Client: My target is a DUF952 domain-containing protein from Bacillales, possibly just one domain of it: MQDSIIYCMVPKTYWEKWMDKDHYLPRDYEQEGFIHATKGDELLEKVANRVYAQFDEELYVLVVDETKTTSEVKYEAAKDGLLYPHIYGPLNQEAIVDIKQMNRIDGQWRLGTSIR

My starting design is a 93-residue minibinder: GPPPPPPADAERRRAKRIELAILIAELERLYRRLRARGKPVAYGLLLLDSYRNRLVYLARRVRSEEEFEREYRRAREYILEDIAYAREQLAER

Predicted complex (target, then binder):
């Protein structure tokens, strides 16, 4: 009954390097030790518009079911006082249940539809 | 007669872009210190990239003085907020 979906944003060109592998790691994983994720559509769009403002490449969203991840998911506080899921380890492909595209509409990122 | 010079607007815009570049450089220095302490910085590095993209936009894409002022103020507020947070994180240890 509870929503188990979390989101990982990734540039399309970077995702293309990983889409055929059995797991995914973001560009900065070795330094971070975890994968950043976001819970909820509204917060995802807010984060995209802050961190990907004026970003001029295609932006994908890995739709992750956190009950299917083999790596631990911890919810940890960010500077905005909100809890964000962090995936401590590689993200197994089976946990990625969909991939959506972010759309730029009037200069703003909006969550779009599945690319699958 | 000669076209009116835009030097006051251009000079003001350049000064504001320089201010932002200085703030971005300070934020980058703070993130390097956090990284050296083993703190997670990937979100901060994404923010740095967004601020650099905003600088390019202000220099090359902005279409009006109103848009320039709005985007400048927004970027400045975000960068100062992030600097303050990074300093708090450094002071906790």
């Amino acid at each position: 009954m509870q929503d188990s979906i979390i989101y990982c944003m990734v540039p399309k060109t970077y995702w293309e390097k990983w889409m055929d592998k059995d797991h995914y790691l973001p560009r900065d994983y070795e330094q971070e030790g975890f994968i950043h994720a976001t819970k909820g559509d509204e917060l995802l769009e807010k984060v995209a518009n802050r961190v990907y403002a004026q970003f001029d490449e295609e932006l994908y969203v890995l739709v992750v079911d956190e009950t299917k991840t083999t790596s631990e998911v911890k919810y940890e506080a960010a500077k905005d006082g909100l809890l964000y899921p962090h995936i401590y380890g590689p993200l197994n492909q089976e946990a990625i249940v969909d991939i959506k595209q972010m759309n730029r509409i009037d200069g703003q990122w909006r969550l779009g539809t599945s690319i699958r | 007669g000669p076209p009116p010079p835009p030097p006051a607007d251009a000079e003001r815009r350049r000064a504001k872009r320089i201010e932002l570049a200085i703030l971005i450089a300070e934020l980058e220095r703070l993130y390097r210190r956090l990284r050296a302490r083993g703190k997670p910085v990937a979100y901060g590095l994404l923010l740095l990239d967004s601020y650099r993209n905003r600088l390019v936009y202000l220099a090359r894409r902005v279409r009006s003085e109103e848009e320039f002022e709005r985007e400048y103020r927004r970027a400045r507020e975000y960068i100062l907020e992030d600097i303050a947070y990074a300093r708090e994180q450094l002071a906790e240890r």

How does it sit?

Consultant: The structures and binding effects here are computed, so treat them as plausible guesses rather than measurements. The binder's second and third helices lie against target Arg50, Val51 and Gln54, with salt bridges to target Arg50 and Lys79. Its first helix reaches target Gln31, and the following loop runs past target Glu32. Each step is compared with the reference, meaning the best design so far.

Client: Binder Asp82 forms salt bridges with target Arg50 and Lys79. Is D82W something I'd regret ordering?

Consultant: Probably; predicted binding gets far worse, and no reliable bound arrangement emerges. A bulky, neutral ring likely cannot stand in for a carboxylate between positive charges. Asp82 stays.

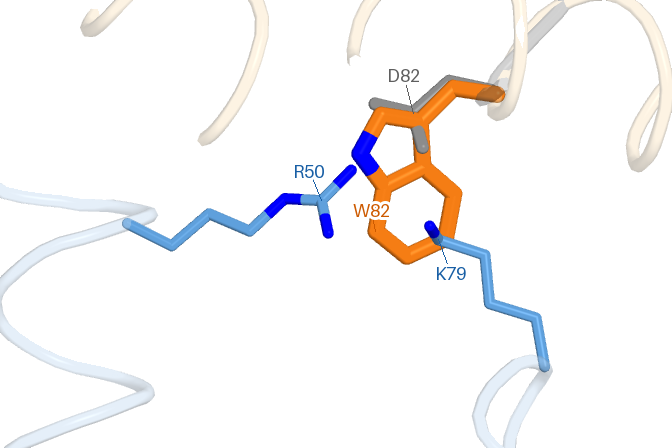
D82W overlaid on the reference pose near target Arg50 and Lys79, with the old side chain gray, the new one orange and target residues blue. In every panel, a dashed line is a polar contact in that particular model; a bond that most other predictions lack is treated as absent in the text.

Client: Binder Arg35 hydrogen-bonds to and rests on target Gln31, while binder Tyr51 grazes target Arg50. Should I expect R35K/Y51K to leave binding intact, or change it?

Consultant: Expect a large change for the worse, with no trustworthy placement. Lys51 might repel target Arg50, but either replacement could be responsible. Neither is kept.

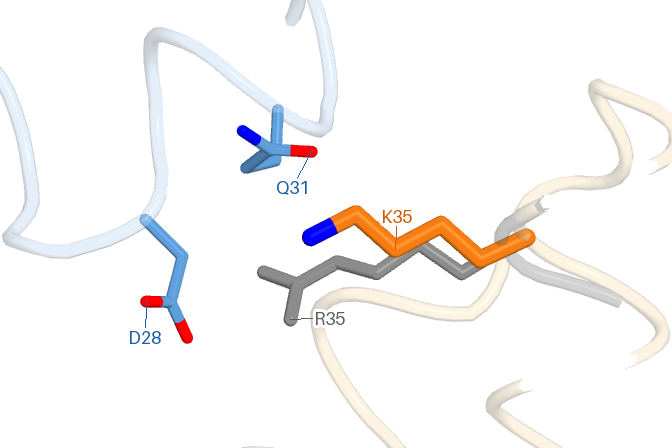
R35K overlaid on the reference pose, with target Asp28 and Gln31.

Client: Binder Gly44 has no steady contact, and Tyr57 lies against target Gln54. Claim: G44E/Y57F binds better than the reference. Agree or disagree?

Consultant: Agree, it is predicted to bind better. Phe57 still meets target Gln54, Glu44 finds no steady partner, and binder Arg35 loses target Gln31. These contacts don't explain the gain, and neither replacement can take sole credit. Both carry forward.

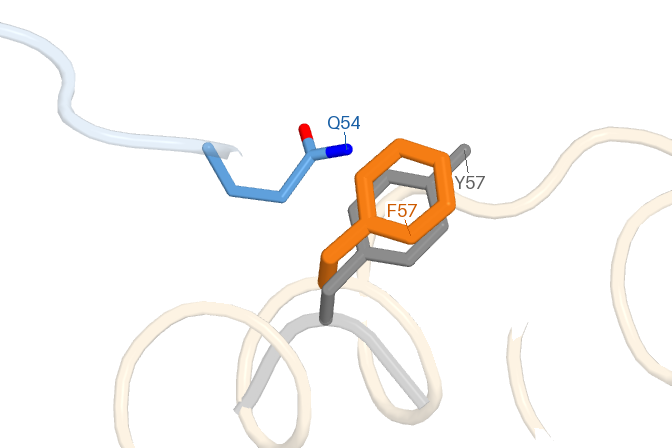
Y57F beside target Gln54.

Client: Binder Ala42, in the loop, touches target Glu32 and hydrogen-bonds to it through its backbone. Would I regret A42P?

Consultant: No, it improves predicted binding and joins the reference. Pro42 only brushes target Glu32 and His36, but binder Tyr43 now rests on His36 and bonds to it through its backbone, and binder Arg35 returns to target Gln31. Binder Pro40, Val41 and Leu47 lose their respective contacts with target Phe34, Glu32 and Arg50. Proline may stiffen the loop into a more suitable shape.

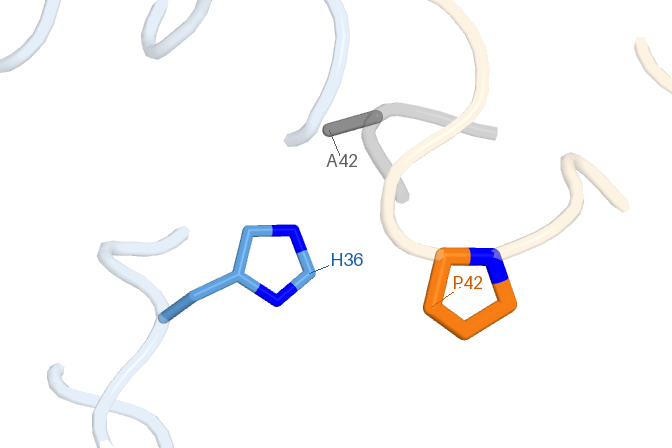
A42P near target His36, with the previous binder overlaid on the new pose.

Client: Binder Arg74, in the third helix, just reaches target Gln108. Does R74S leave binding intact?

Consultant: Yes, the prediction is about the same. Serine makes no steady contact, suggesting that the arginine's touch contributes little. The reference keeps Arg74.

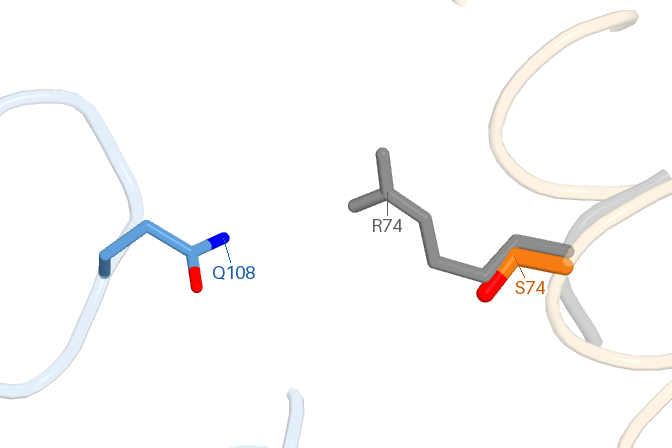
R74S near target Gln108.

Client: Binder Ser50 hydrogen-bonds to the backbone of target Arg50 and nestles against Val51. I claim S50F is a better binder. Do you agree?

Consultant: I disagree; it is predicted to bind far worse, with no dependable docked structure. Phenylalanine lacks the hydroxyl and is probably too large for this close approach. Ser50 stays.

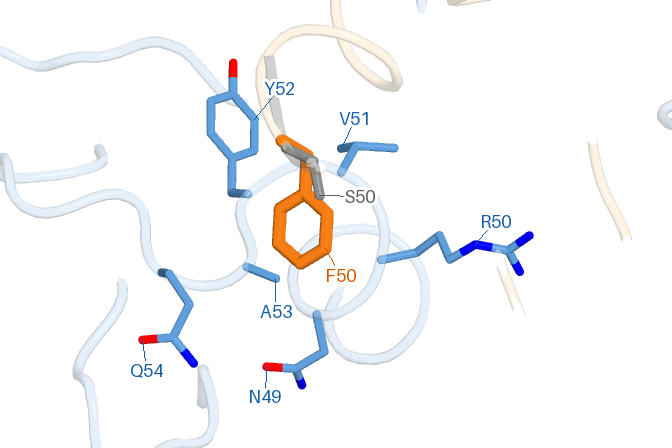
S50F overlaid on the reference pose, with target Asn49 through Gln54.

Client: Binder Arg54 now only skims target Asn49, Arg50, Ala53 and Gln54. Is R54Q an order I'd regret?

Consultant: No, modelled binding improves. The new glutamine settles against target Ala53 and Gln54. A shorter, neutral side chain may fit better and avoid placing positive charge near target Arg50. It enters the reference.

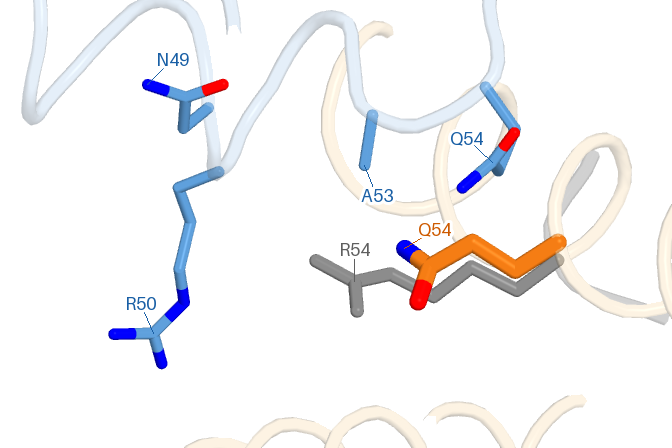
R54Q with target Asn49, Arg50, Ala53 and Gln54.

Client: Binder Phe57 leans on target Gln54. Should I expect F57L to change binding?

Consultant: Yes, the prediction is much worse. Leucine still touches target Gln54, but contacts vanish elsewhere: binder Tyr43's backbone bond to target Glu32, binder Leu45 on target Asp28, and binder Leu46 on target Tyr52. A flat ring, whether tyrosine or phenylalanine, may seat the helix better. Phe57 stays.

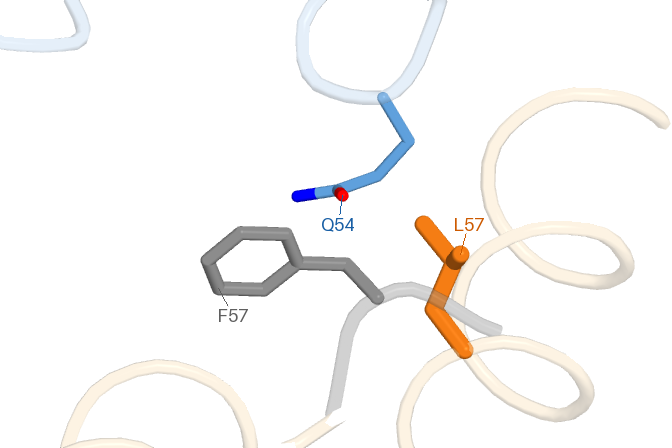
F57L beside target Gln54.

Client: Binder Leu47 sits against target Arg50 and Val51. Claim: L47A beats the reference. Agree or disagree?

Consultant: Disagree; it is predicted to bind worse. Alanine makes no steady contact, presumably being too short to cover that nonpolar surface. Leu47 remains.

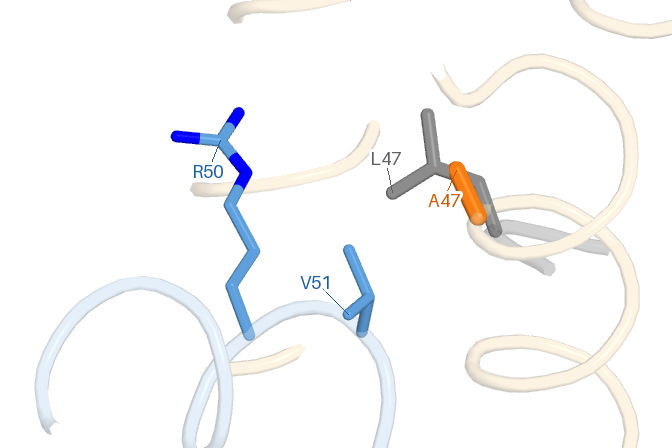
L47A near target Arg50 and Val51.

Client: Binder Tyr43 covers target His36, Val47 and Val51, and its backbone bonds to Glu32. Binder Arg74 currently has no steady partner. Would I regret Y43K/R74E?

Consultant: Probably; computed binding drops sharply. Lys43 keeps target Glu32 and His36 but loses both valines, and Glu74 has no steady contact. Binder Leu46 and Leu47 also leave target Tyr52 and Val51, respectively. Losing the ring over the valines is a plausible cause, though the replacements aren't separated here. Both are dropped.

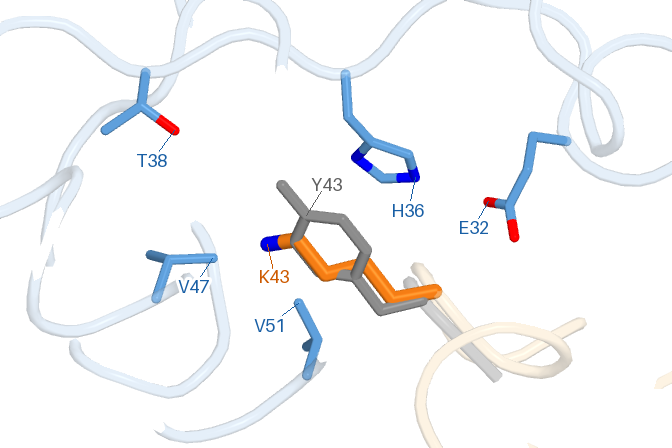
Y43K with target Glu32, His36, Thr38, Val47 and Val51.

Client: Binder Asp49 makes a salt bridge with target Arg27. Will D49E leave binding intact, or change it?

Consultant: It should leave it about intact. Glutamate keeps the bridge, so either acid seems to serve. Nearby contacts reshuffle: binder Leu46 trades target Tyr52 for Asp28, binder Ser50 gains a bond to target Val51's backbone, and binder Leu45 and Leu47 lose target Gln31 and Val51, respectively. The reference keeps Asp49.

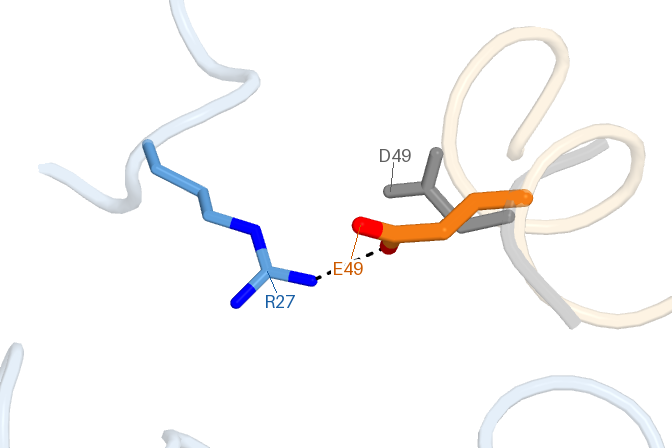
D49E beside target Arg27.

Client: Binder Asn53 rests on target Gln54. Suppose I claim N53Y binds better?

Consultant: I'd disagree; it is predicted to bind far worse. Tyrosine only grazes target Gln54 and Phe55. Binder Gln54 loses target Ala53, although binder Glu71 gains a hydrogen bond to target Gln54. The larger ring may disturb the fit along this loop. Asn53 stays.

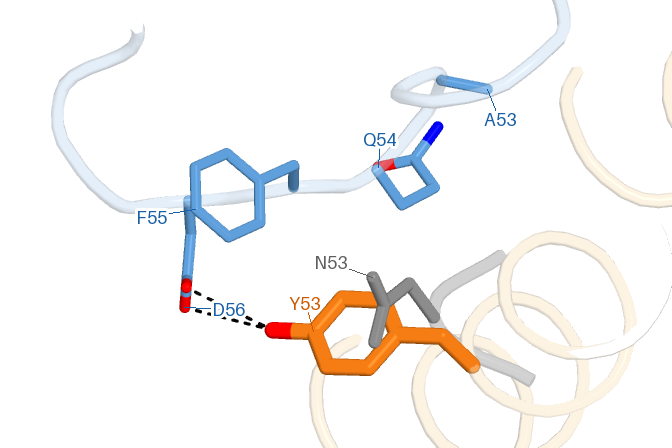
N53Y with target Ala53, Gln54, Phe55 and Asp56.

Client: Binder Arg61 lightly brushes target Gln54 and Asp56. Is R61S something I'd regret?

Consultant: Not really; predicted binding is about unchanged. Serine has no steady partner, so this position looks peripheral despite the nearby acid. The reference keeps Arg61.

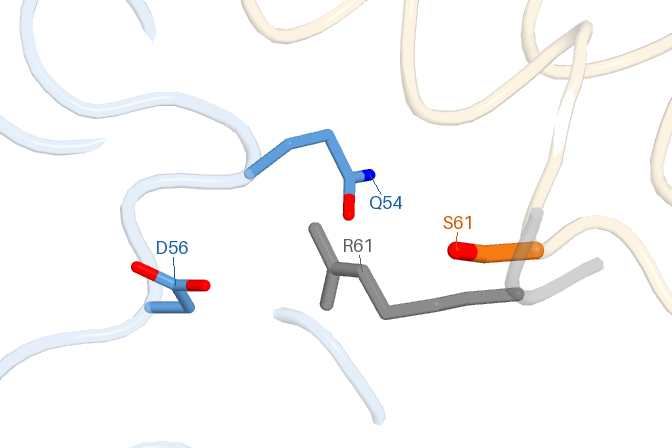
R61S near target Gln54 and Asp56.

Client: Binder Tyr78 lies against target Arg50. Should I expect Y78W to preserve binding, or change it?

Consultant: Expect a change for the better. Trp78 keeps that contact and adds a backbone hydrogen bond to target Arg50, though binder Leu46 loses target Tyr52. The broader ring may offer a better surface for the arginine's flat, charged end. Trp78 carries forward.

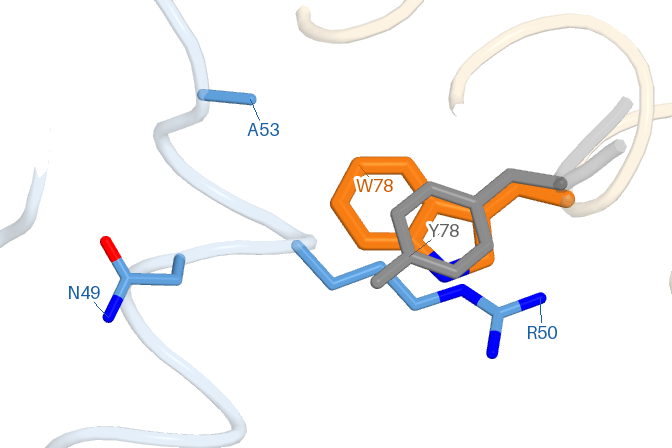
Y78W with target Asn49, Arg50 and Ala53.

Client: Binder Tyr51 now hydrogen-bonds to target Arg50. Claim: Y51F is the better binder. Agree or disagree?

Consultant: Disagree; modelled binding is worse. Phenylalanine makes no steady contact. Since only the hydroxyl is removed, its hydrogen bond probably matters. Tyr51 stays.

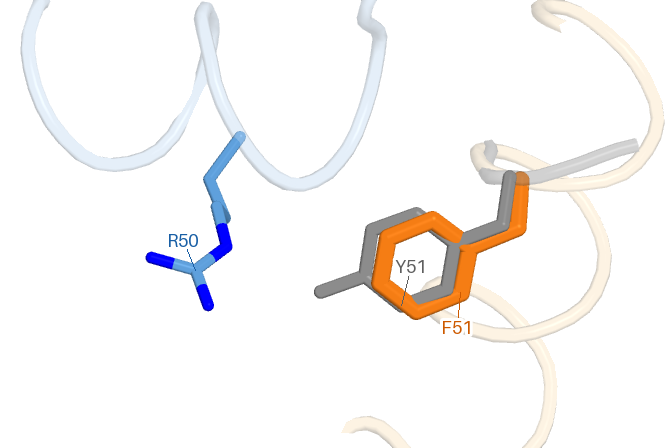
Y51F near target Arg50.

Client: Binder Trp78 presses on target Arg50 and has that backbone bond. Would I regret ordering W78D?

Consultant: Probably; predicted binding falls a long way. Aspartate still touches target Arg50, but loses the hydrogen bond and forms no salt bridge. Binder Leu46 does regain target Tyr52. Tryptophan's advantage over both tyrosine and aspartate suggests that broad aromatic surface counts more than opposite charge here. Trp78 remains.

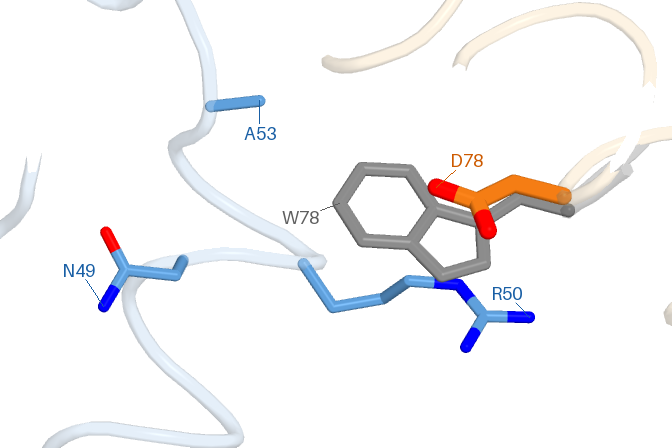
W78D with target Asn49, Arg50 and Ala53.

Client: Binder Leu45 touches target Asp28 and Gln31. Does L45I leave binding intact, or change it?

Consultant: It is predicted to leave it about intact. Isoleucine keeps both contacts, and binder Leu46 picks up target Asp28. Either branched shape apparently fits. The reference keeps Leu45.

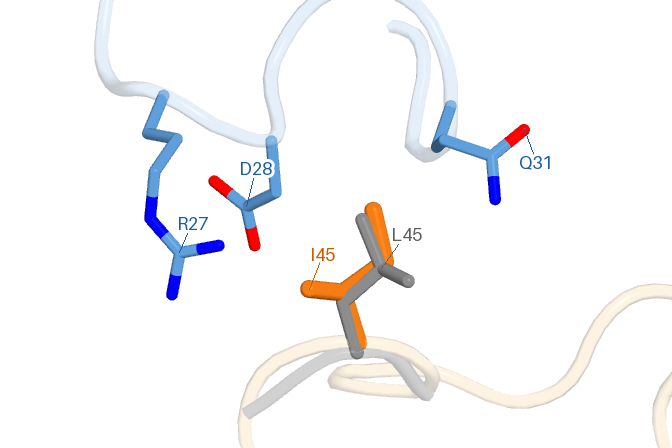
L45I with target Arg27, Asp28 and Gln31.

Client: Which design comes out best overall?

Consultant: The one carrying A42P/G44E/R54Q/Y57F/Y78W. It has a confidently modelled interface and is predicted to bind far better than the start. Its sequence is: GPPPPPPADAERRRAKRIELAILIAELERLYRRLRARGKPVPYELLLLDSYRNQLVFLARRVRSEEEFEREYRRAREWILEDIAYAREQLAER

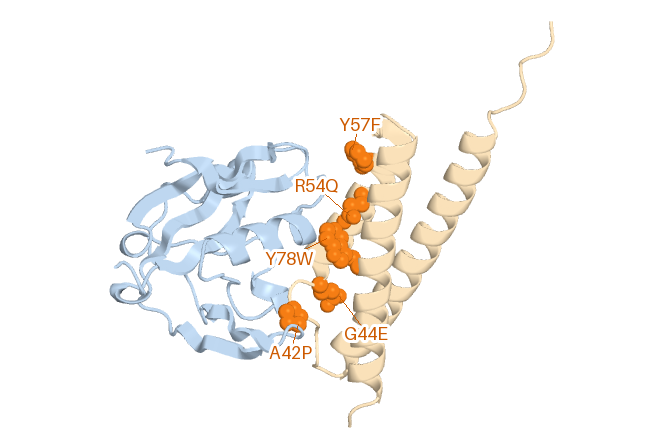
The final complex, with the target pale blue, the binder pale orange and side chains that differ from the start as orange spheres.

Client: So what does this target want from a binder?

Consultant: The predictions favor surrounding target Arg50 with the binder's broad Trp78 ring, Tyr51 hydroxyl and acidic Glu81 and Asp82, the latter also reaching target Lys79. They favor small, polar binder Ser50 against that arginine's backbone, and binder Tyr43 and Leu47 covering target Val51.

Along target Ala53 and Gln54, they favor a compact residue at binder position 53, glutamine over arginine at 54, and an aromatic ring at 57. Proline suits the binder's loop at 42. Either acid works at binder position 49, opposite target Arg27, and leucine or isoleucine at 45, while 61 and 74 tolerate serine.

They disfavor bulky rings at binder positions 50, 53 and 82, trimming the side chains at 47, 51, 57 or 78, and assuming that an acid near target Arg50 can replace a well-placed ring.